# Substitutions in an antibody Fv against the UvrC GIY-YIG domain

The target was the GIY-YIG domain of UvrABC system protein C, a DNA repair nuclease, from Coxiella burnetii. The site spanned helices, loop residues and part of a strand, and mixed hydrophobic, polar and basic side chains.

Target sequence: TGSGVYQIQDAQGKVIYVGKARNLQKRVSSYFRRQLDSKTQAMMAQVQSIQTTITRNENEALLLEASFIKQFRPRYNV

Starting Fv: VH: QVQLVQSGAEVKKPGSSVKVSCKASGYTRNNLGSEWVRQAPGQGLEWMGIIIPIIRITDYNQRFKGRVTITADESTSTAYMELSSLRSEDTAVYYCARLEISEDDTQLLWGQGTLVTVSS VL: DIVMTQTPLSLSVTPGQPASISCRSSQSLVDDEGDTYLHWYLQKPGQSPQLLIYEASNRFSGVPDRFSGSGSGTDFTLKISRVEAEDVGVYYCMQSLQNPATFGQGTKLEIK

Predicted starting complex, target first:
Amino acid sequence: TGSGVYQIQDAQGKVIYVGKARNLQKRVSSYFRRQLDSKTQAMMAQVQSIQTTITRNENEALLLEASFIKQFRPRYNV
Amino acid sequence: QVQLVQSGAEVKKPGSSVKVSCKASGYTRNNLGSEWVRQAPGQGLEWMGIIIPIIRITDYNQRFKGRVTITADESTSTAYMELSSLRSEDTAVYYCARLEISEDDTQLLWGQGTLVTVSS
Amino acid sequence: DIVMTQTPLSLSVTPGQPASISCRSSQSLVDDEGDTYLHWYLQKPGQSPQLLIYEASNRFSGVPDRFSGSGSGTDFTLKISRVEAEDVGVYYCMQSLQNPATFGQGTKLEIK
């Protein structure tokens, strides 16, 4: 997979989580084979859509991720 | 309580296709997708593929490339697996598994299985 | 494909006695971040498979603590400390590191 950032949005379009795209498929696929913690369960119960933004490299993805976290203050990022 | 119900047993001729449905009934939770596994009589489990619509992924076991198609209809909470160009070695019980998530709980559910028999 | 080899293929156990099932993979199931992609399933007679142990050693919700998983790399073990009648069925190890996901041949556990 390529470098980038994903945003998880709820039914109102609010960004509730931001993460790096290279991990997205692996993370979501793993949910079929594990017990979810309560935070992940609550987040995934609210998910409506996931948006991905492609970046040139992992350094740009890291910076964009930080920028989105500052901008959106997503509920499920700590 | 949510249950997965699969379509009924089918008898098919070689060269034909079969489409197995897998529907969640009862209270609908946030569904992430479905995973499909089959089991030939007296044999072990064989992974067929997975669909995860929210991240736009469909991934198949290469042994079935070109013959298997997995789809989802979110409006009816139903997933489908279609296997084409059937051969006698495709005789098996076909299972779907789905992950259903709500604020109250998470359930990893399996359908009851669908026997597909391929014989001439 | 990653080949998963289970031993034994069949086990007959007196209730209350321990049972142990081995699973060996044809290559390491640990990814570059140190996560292990080995899982154990139980298929009880006439039922669909159910997840028992995920990521080598973690019990899934509702699984009794008499079940434990261990191992790393290519060699894994499922143990039942005291077998009960409800534990009968076929046990499968499964890897999810690479497409296609693959299962072991299964180990049938019966009560003596």
């Amino acid at each position: 997979t390529g470098s980038g950032v994903y945003q998880i949005q709820d039914a109102q379009g609010k960004v509730i989580y931001v993460g790096k795209a290279r991990n997205l498929q692996k993370r979501v696929s793993s949910y079929f084979r594990r017990q979810l913690d309560s935070k992940t369960q609550a987040m995934m119960a609210q998910v409506q859509s996931i948006q991905t933004t492609i970046t040139r490299n992992e350094n740009e993805a890291l910076l964009l991720e930080a920028s989105f976290i500052k901008q959106f203050r997503p509920r499920y990022n700590v | 309580q949510v249950q997965l119900v699969q379509s009924g047993a089918e008898v098919k001729k070689p060269g034909s296709s079969v489409k197995v449905s897998c529907k969640a009934s009862g209270y609908t939770r946030n569904n992430l997708g479905s995973e499909w596994v089959r089991q030939a009589p007296g044999q072990g489990l064989e992974w067929m593929g997975i669909i995860i619509p929210i991240i736009r992924i469909t991934d198949y076991n290469q042994r079935f490339k070109g013959r298997v198609t997995i789809t989802a209809d979110e409006s009816t909470s139903t997933a489908y697996m279609e296997l084409s160009s059937l051969r006698s070695e495709d005789t098996a019980v076909y299972y779907c598994a789905r992950l259903e998530i709500s604020e109250d709980d998470t359930q990893l559910l399996w359908g009851q299985g669908t026997l597909v028999t391929v014989s001439s | 494909d990653i080949v998963m080899t289970q031993t034994p293929l069949s086990l007959s156990v007196t209730p209350g006695q321990p049972a142990s099932i081995s699973c060996r993979s044809s290559q390491s199931l640990v990814d570059d971040e140190g996560d292990t992609y080995l899982h154990w399933y139980l298929q009880k007679p006439g039922q669909s498979p159910q997840l028992l142990i995920y990521e080598a050693s973690n019990r899934f919700s509702g699984v009794p603590d008499r079940f434990s998983g261990s191992g790393s790399g290519t060699d894994f073990t499922l143990k039942i400390s005291r077998v009960e009648a409800e534990d009968v069925g076929v046990y499968y190890c499964m890897q999810s590191l690479q497409n296609p996901a693959t299962f072991g041949q299964g180990t049938k556990l019966e009560i003596k």

Binder residues carry the prefix H: (heavy chain) or L: (light chain), and target residues carry none. Numbering is sequential along each chain. All structures and binding outcomes were predicted, and none was measured.

## The hydrophobic patch and basic segment

Mutant 1 was H:I52V + H:I57T + H:Q107R + L:Q98E. H:Ile52 had packed against Val28, Ser29 and Phe32, and H:Ile57 against Gln25, while neither glutamine had a stable contact. With these substitutions, affinity was predicted to decrease relative to the parent, the best design so far. H:Val52 only grazed Val28 and Phe32, whereas H:Thr57 still met Gln25. Thinner hydrophobic packing was a plausible cause.

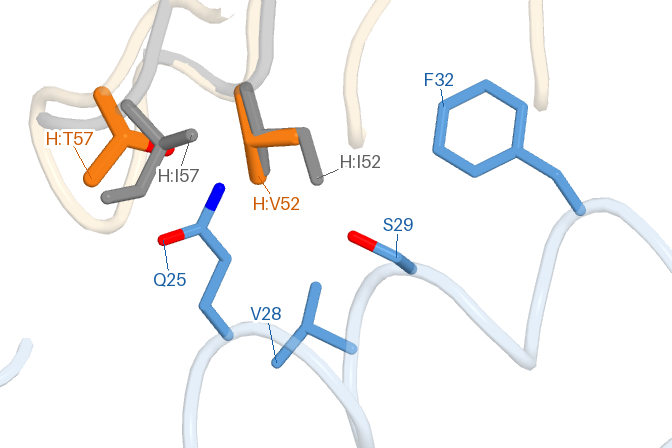
H:I52V + H:I57T with Gln25, Val28, Ser29 and Phe32, showing old side chains in gray, new ones in orange and target residues in blue. Each close-up shows one of several predicted models, with close polar atoms joined by dashes; some don't hold up in repeat predictions, and the text doesn't count them.

Mutant 2, L:H39D + L:Y54D, replaced two residues that lay against Arg33, the tyrosine also reaching Arg34 and Gln35. The pair appeared to disfavor predicted binding strongly. No reliable pose emerged, so contacts could not explain the result. Possibly the rings supplied packing that short carboxylates could not replace, even beside arginines.

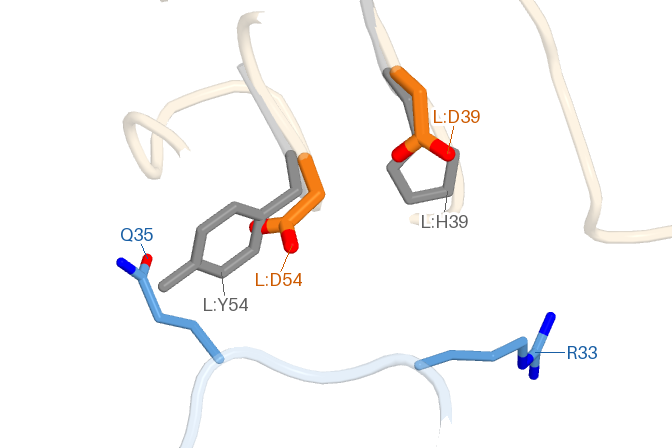
L:Y54D + L:H39D with Arg33 and Gln35, the old binder superimposed on the new pose.

Mutant 3, H:S102W + L:Y54Q, changed the same tyrosine and a serine that skimmed Gln41 and Ala45. The computed effect on binding was negative. In a shifted pose, L:Gln54 kept Arg34 and hydrogen-bonded to the Gln35 backbone but lost Arg33, and H:Trp102 remained peripheral. This again suggested a role for the tyrosine ring, although it was never replaced alone.

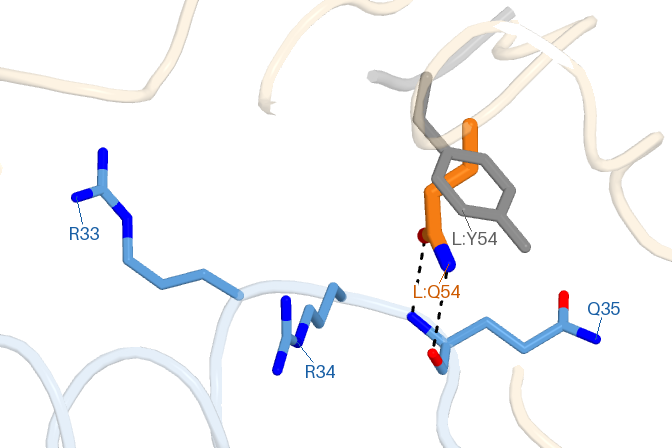
L:Y54Q with Arg33, Arg34 and Gln35.

## CDR-H1 and its surroundings

Mutant 4 was H:L32M + H:E103G + L:F60Y. H:Leu32 had touched Tyr31, Phe32 and Met44, the H:Glu103 backbone had bonded to Gln41, and L:Phe60 had rested on Arg34 and Gln35. With this set, affinity was expected to stay about level, and the parent was retained. The pose moved, leaving H:Met32 on Phe32, L:Tyr60 on Gln35 and H:Gly103 hardly engaged. A new backbone hydrogen bond between H:Gly33 and Phe32 may have helped offset the losses.

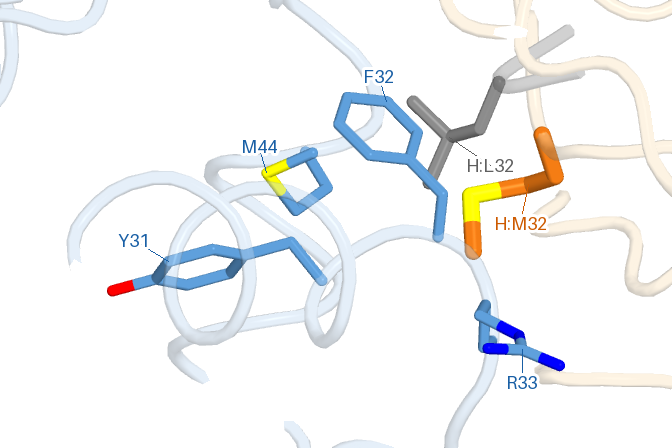
H:L32M with Tyr31, Phe32, Arg33 and Met44.

Mutant 5 was H:N30R + H:N31R + H:G33S. H:Asn30 had bonded to the backbone of Met44 and Val47, H:Asn31 had no lasting partner, and H:Gly33 had brushed Phe32. Taken together, the substitutions favored binding in the model, and this mutant became the parent. The pose shifted, with H:Arg30 bonding to the backbone of Ala45 and Val47, and H:Ser33 to that of Phe32. H:Arg31 stayed free. These bonds, or new packing of H:Ile50 and H:Ile52 against Arg33, may have underlain the gain.

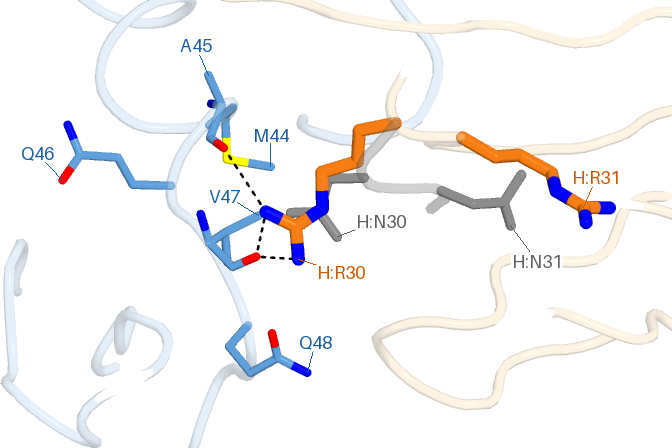
H:N30R + H:N31R with Met44, Ala45, Gln46, Val47 and Gln48.

## The pocket around Phe32 and Arg33

Mutant 6 was H:I54L + H:T106S + L:F60Y + L:N99D. H:Ile54 had contacted Phe32, H:Thr106 both Gln35 and Gln41, and L:Phe60 Gln35, while L:Asn99 had bonded to Arg33. The predicted effect was neutral, and the set was dropped. H:Leu54 added Val47 and Gln48, and H:Ser106 bonded to both glutamines. L:Asp99 formed a salt bridge with Arg33 as H:Glu35 lost its own, perhaps an even exchange.

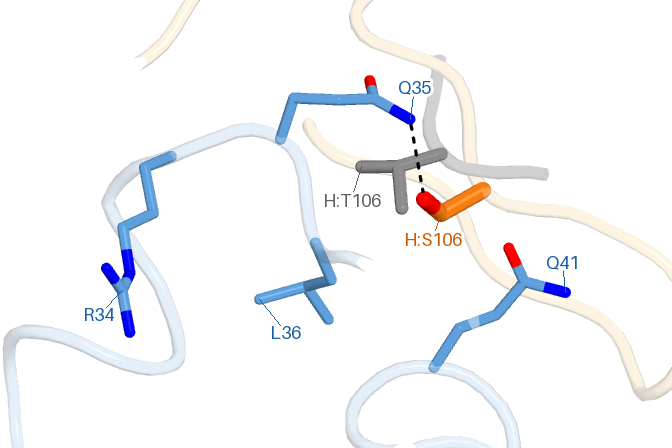
H:T106S with Arg34, Gln35, Leu36 and Gln41.

Mutant 7 was H:L32A + H:L99N + H:E103P + L:N99D. H:Leu32 had lain against Phe32, and H:Leu99 against Arg33 and Arg34. The other two residues had bonded to Gln41 and Arg33, respectively. With these changes, affinity was predicted to rise slightly, and all were carried forward. H:Asn99 bonded to Gln35 and the Phe32 backbone, H:Pro103 met Ala45, and L:Asp99 paired with Arg33, while H:Ala32 scarcely reached Phe32. Better polar pairing may have outweighed the reduced packing.

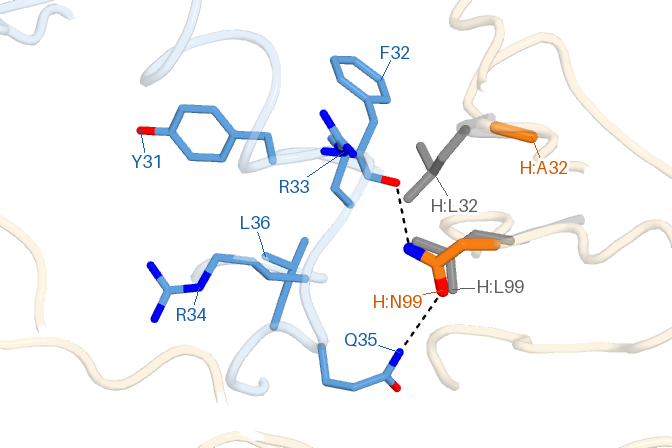
H:L99N + H:L32A with target residues Tyr31 through Leu36.

Mutant 8 was H:I54L + L:Y37L. H:Ile54 by then touched Phe32, Val47 and Gln48, and L:Tyr37 both packed against and bonded to Arg34. The pair appeared to favor modelled binding slightly and gave the next parent. H:Leu54 kept Phe32 and Val47. L:Leu37 largely withdrew from Arg34, which gained a salt bridge with L:Asp31, perhaps because removing the ring made room.

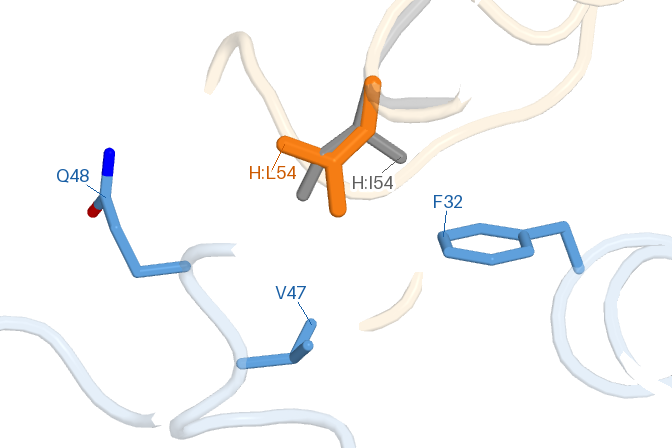
H:I54L with Phe32, Val47 and Gln48.

## The rim at Gln35 and Gln41

Mutant 9 was H:T106S + H:L108I + L:E33D. H:Thr106 had skirted Arg34, Gln35, Leu36 and Gln41, H:Leu108 had grazed Gln35, and L:Glu33 had no stable partner. The computed effect was neutral, so the parent stood. H:Ser106 bonded to Gln41, H:Ile108 met Gln35 and L:Asp33 paired with Arg27, but H:Asn99 lost its bond to Gln35. Competition from water may have limited the value of the new polar contacts.

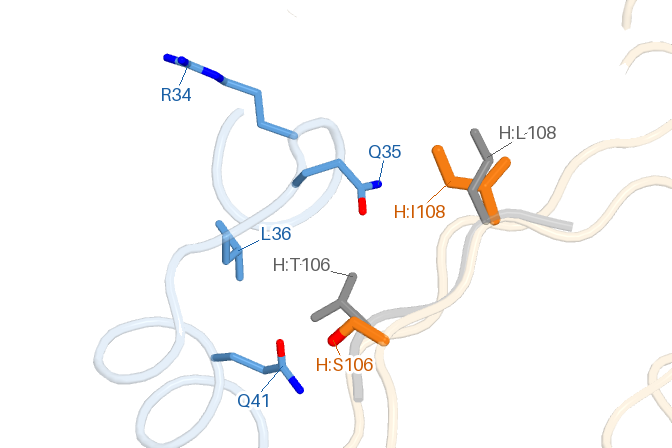
H:T106S + H:L108I with Arg34, Gln35, Leu36 and Gln41.

Mutant 10, H:L108I + L:F60Y + L:Q98E, altered two neighbors of Gln35 and an unengaged glutamine. With these substitutions, predicted affinity hardly moved, and none was kept. The new side chains reproduced the old contacts, suggesting that either ring served against Gln35.

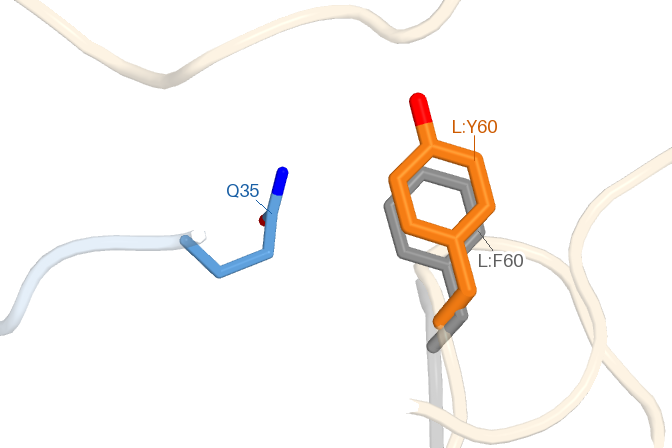
L:F60Y with Gln35.

## The heavy-chain loops and their flanks

Mutant 11 was H:R31V + H:S33Y + H:I55S. In the parent, H:Arg31 lay along Ala45 and Val47 and bonded to the Ala45 backbone, H:Ser33 held the Phe32 backbone, and H:Ile55 packed among Val28, Phe32 and Ile50. As a group, the substitutions strongly disfavored predicted binding and were rejected. The complex could not be placed with confidence. Crowding by the tyrosine and loss of the isoleucine's packing were both possible causes.

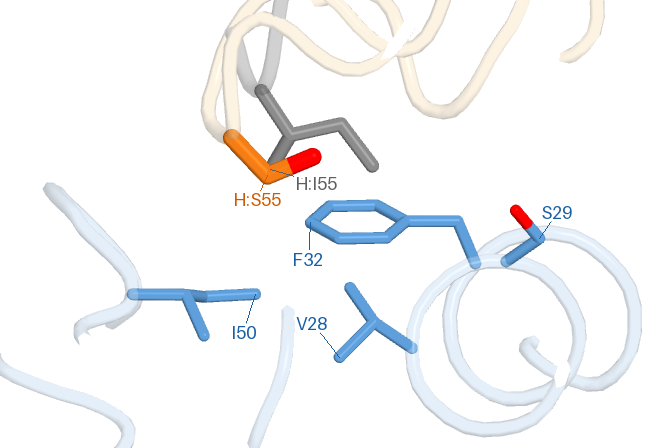
H:I55S with Val28, Ser29, Phe32 and Ile50.

Mutant 12, H:I55T + H:I57L + H:D104H, replaced that isoleucine again, along with one resting on Gln25 and an aspartate at the fringe of Gln41. The modelled effect was negative. H:Thr55 kept only Val28, although H:Leu57 added Ser29, and H:His104 remained marginal. As in mutant 11, a smaller polar residue at H:55 probably suited the hydrophobic patch poorly.

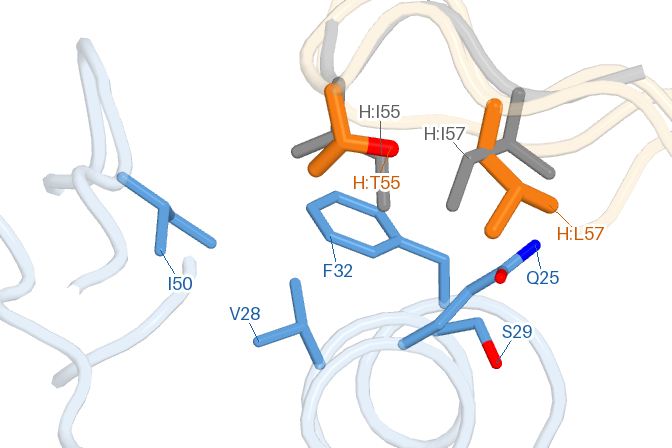
H:I55T + H:I57L with Gln25, Val28, Ser29, Phe32 and Ile50.

Mutant 13 was H:R31F + H:N99Y + L:L97D. H:Arg31 had engaged Ala45 and Val47, H:Asn99 had engaged Phe32 and Gln35, and the L:Leu97 backbone had bonded to Lys26. With this combination, affinity was expected to hold steady, and the parent remained. H:Phe31 disengaged, H:Tyr99 lay across Arg33, Arg34 and Gln35, and L:Asp97 added a salt bridge with Lys26. H:Arg29 and H:Arg30 took up the backbone of Ala45 and Val47, which may have compensated.

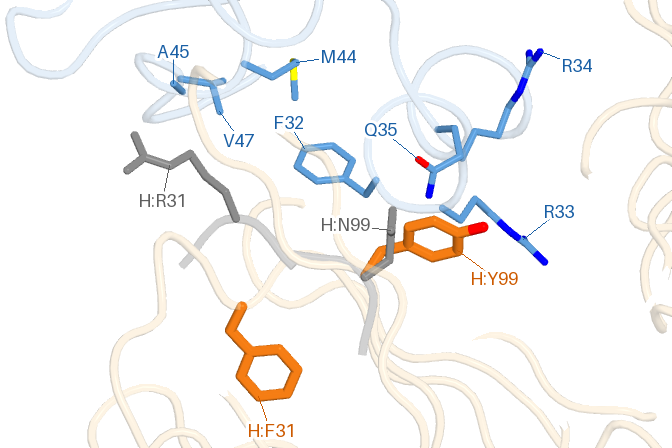
H:N99Y + H:R31F with Phe32 through Gln35, Met44, Ala45 and Val47.

Mutant 14 was H:S34T + H:T106S + L:E33D + L:F60Y. Of the old residues, L:Phe60 had rested on Gln35, H:Thr106 had skimmed the rim, and the others had no persistent contact. Taken together, the changes appeared neutral for predicted binding and were not adopted. The H:Ser106 backbone bonded to Gln41 and L:Asp33 again paired with Arg27, perhaps balanced by lost packing at Val47 and Arg33.

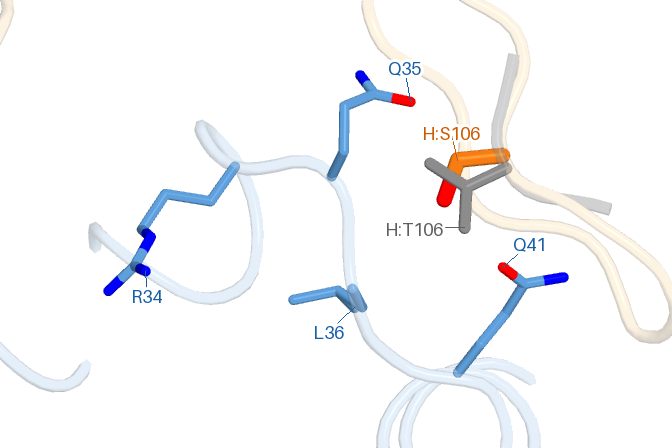
H:T106S with Arg34, Gln35, Leu36 and Gln41.

## The whole interface

Mutant 8 was the best design and was predicted to bind far better than the starting Fv. It carried H:N30R + H:N31R + H:L32A + H:G33S + H:I54L + H:L99N + H:E103P + L:Y37L + L:N99D.

Final Fv: VH: QVQLVQSGAEVKKPGSSVKVSCKASGYTRRRASSEWVRQAPGQGLEWMGIIIPLIRITDYNQRFKGRVTITADESTSTAYMELSSLRSEDTAVYYCARNEISPDDTQLLWGQGTLVTVSS VL: DIVMTQTPLSLSVTPGQPASISCRSSQSLVDDEGDTLLHWYLQKPGQSPQLLIYEASNRFSGVPDRFSGSGSGTDFTLKISRVEAEDVGVYYCMQSLQDPATFGQGTKLEIK

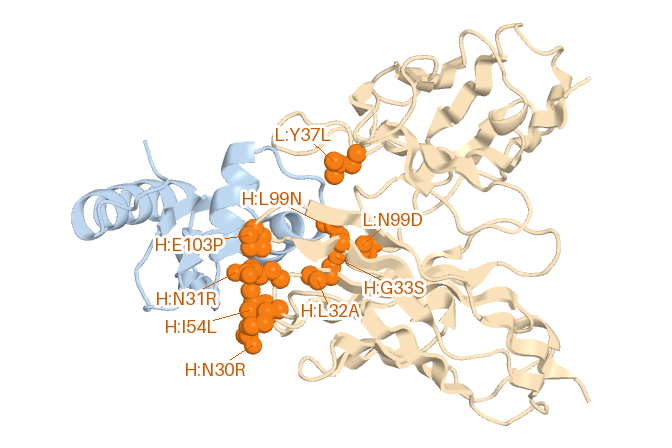
The final complex, with the target in pale blue, the binder in pale orange and side chains that differ from the start as orange spheres.

The predictions favored large aliphatic side chains around Phe32 and its hydrophobic neighbors, supplied by H:Ile52, H:Leu54, H:Ile55 and H:Ile101. They also favored carboxylates facing the arginines: H:Glu35 and L:Asp99 at Arg33, and L:Asp31, L:Asp35 and L:Glu55 at Arg34. Hydrogen-bond donors at H:Ser33, H:Arg31 and H:Asn99 held the target backbone, although the last two were replaceable in one combination.

Because substitutions always came in groups, individual preferences remained inferences. On that basis, the predictions argued against shortening H:Ile52, making H:Ile55 small and polar, placing a bulky ring at H:33, or trading L:His39 and L:Tyr54 for non-aromatic polar residues. Extra polar contacts at Arg27 and Gln41 brought no clear predicted benefit.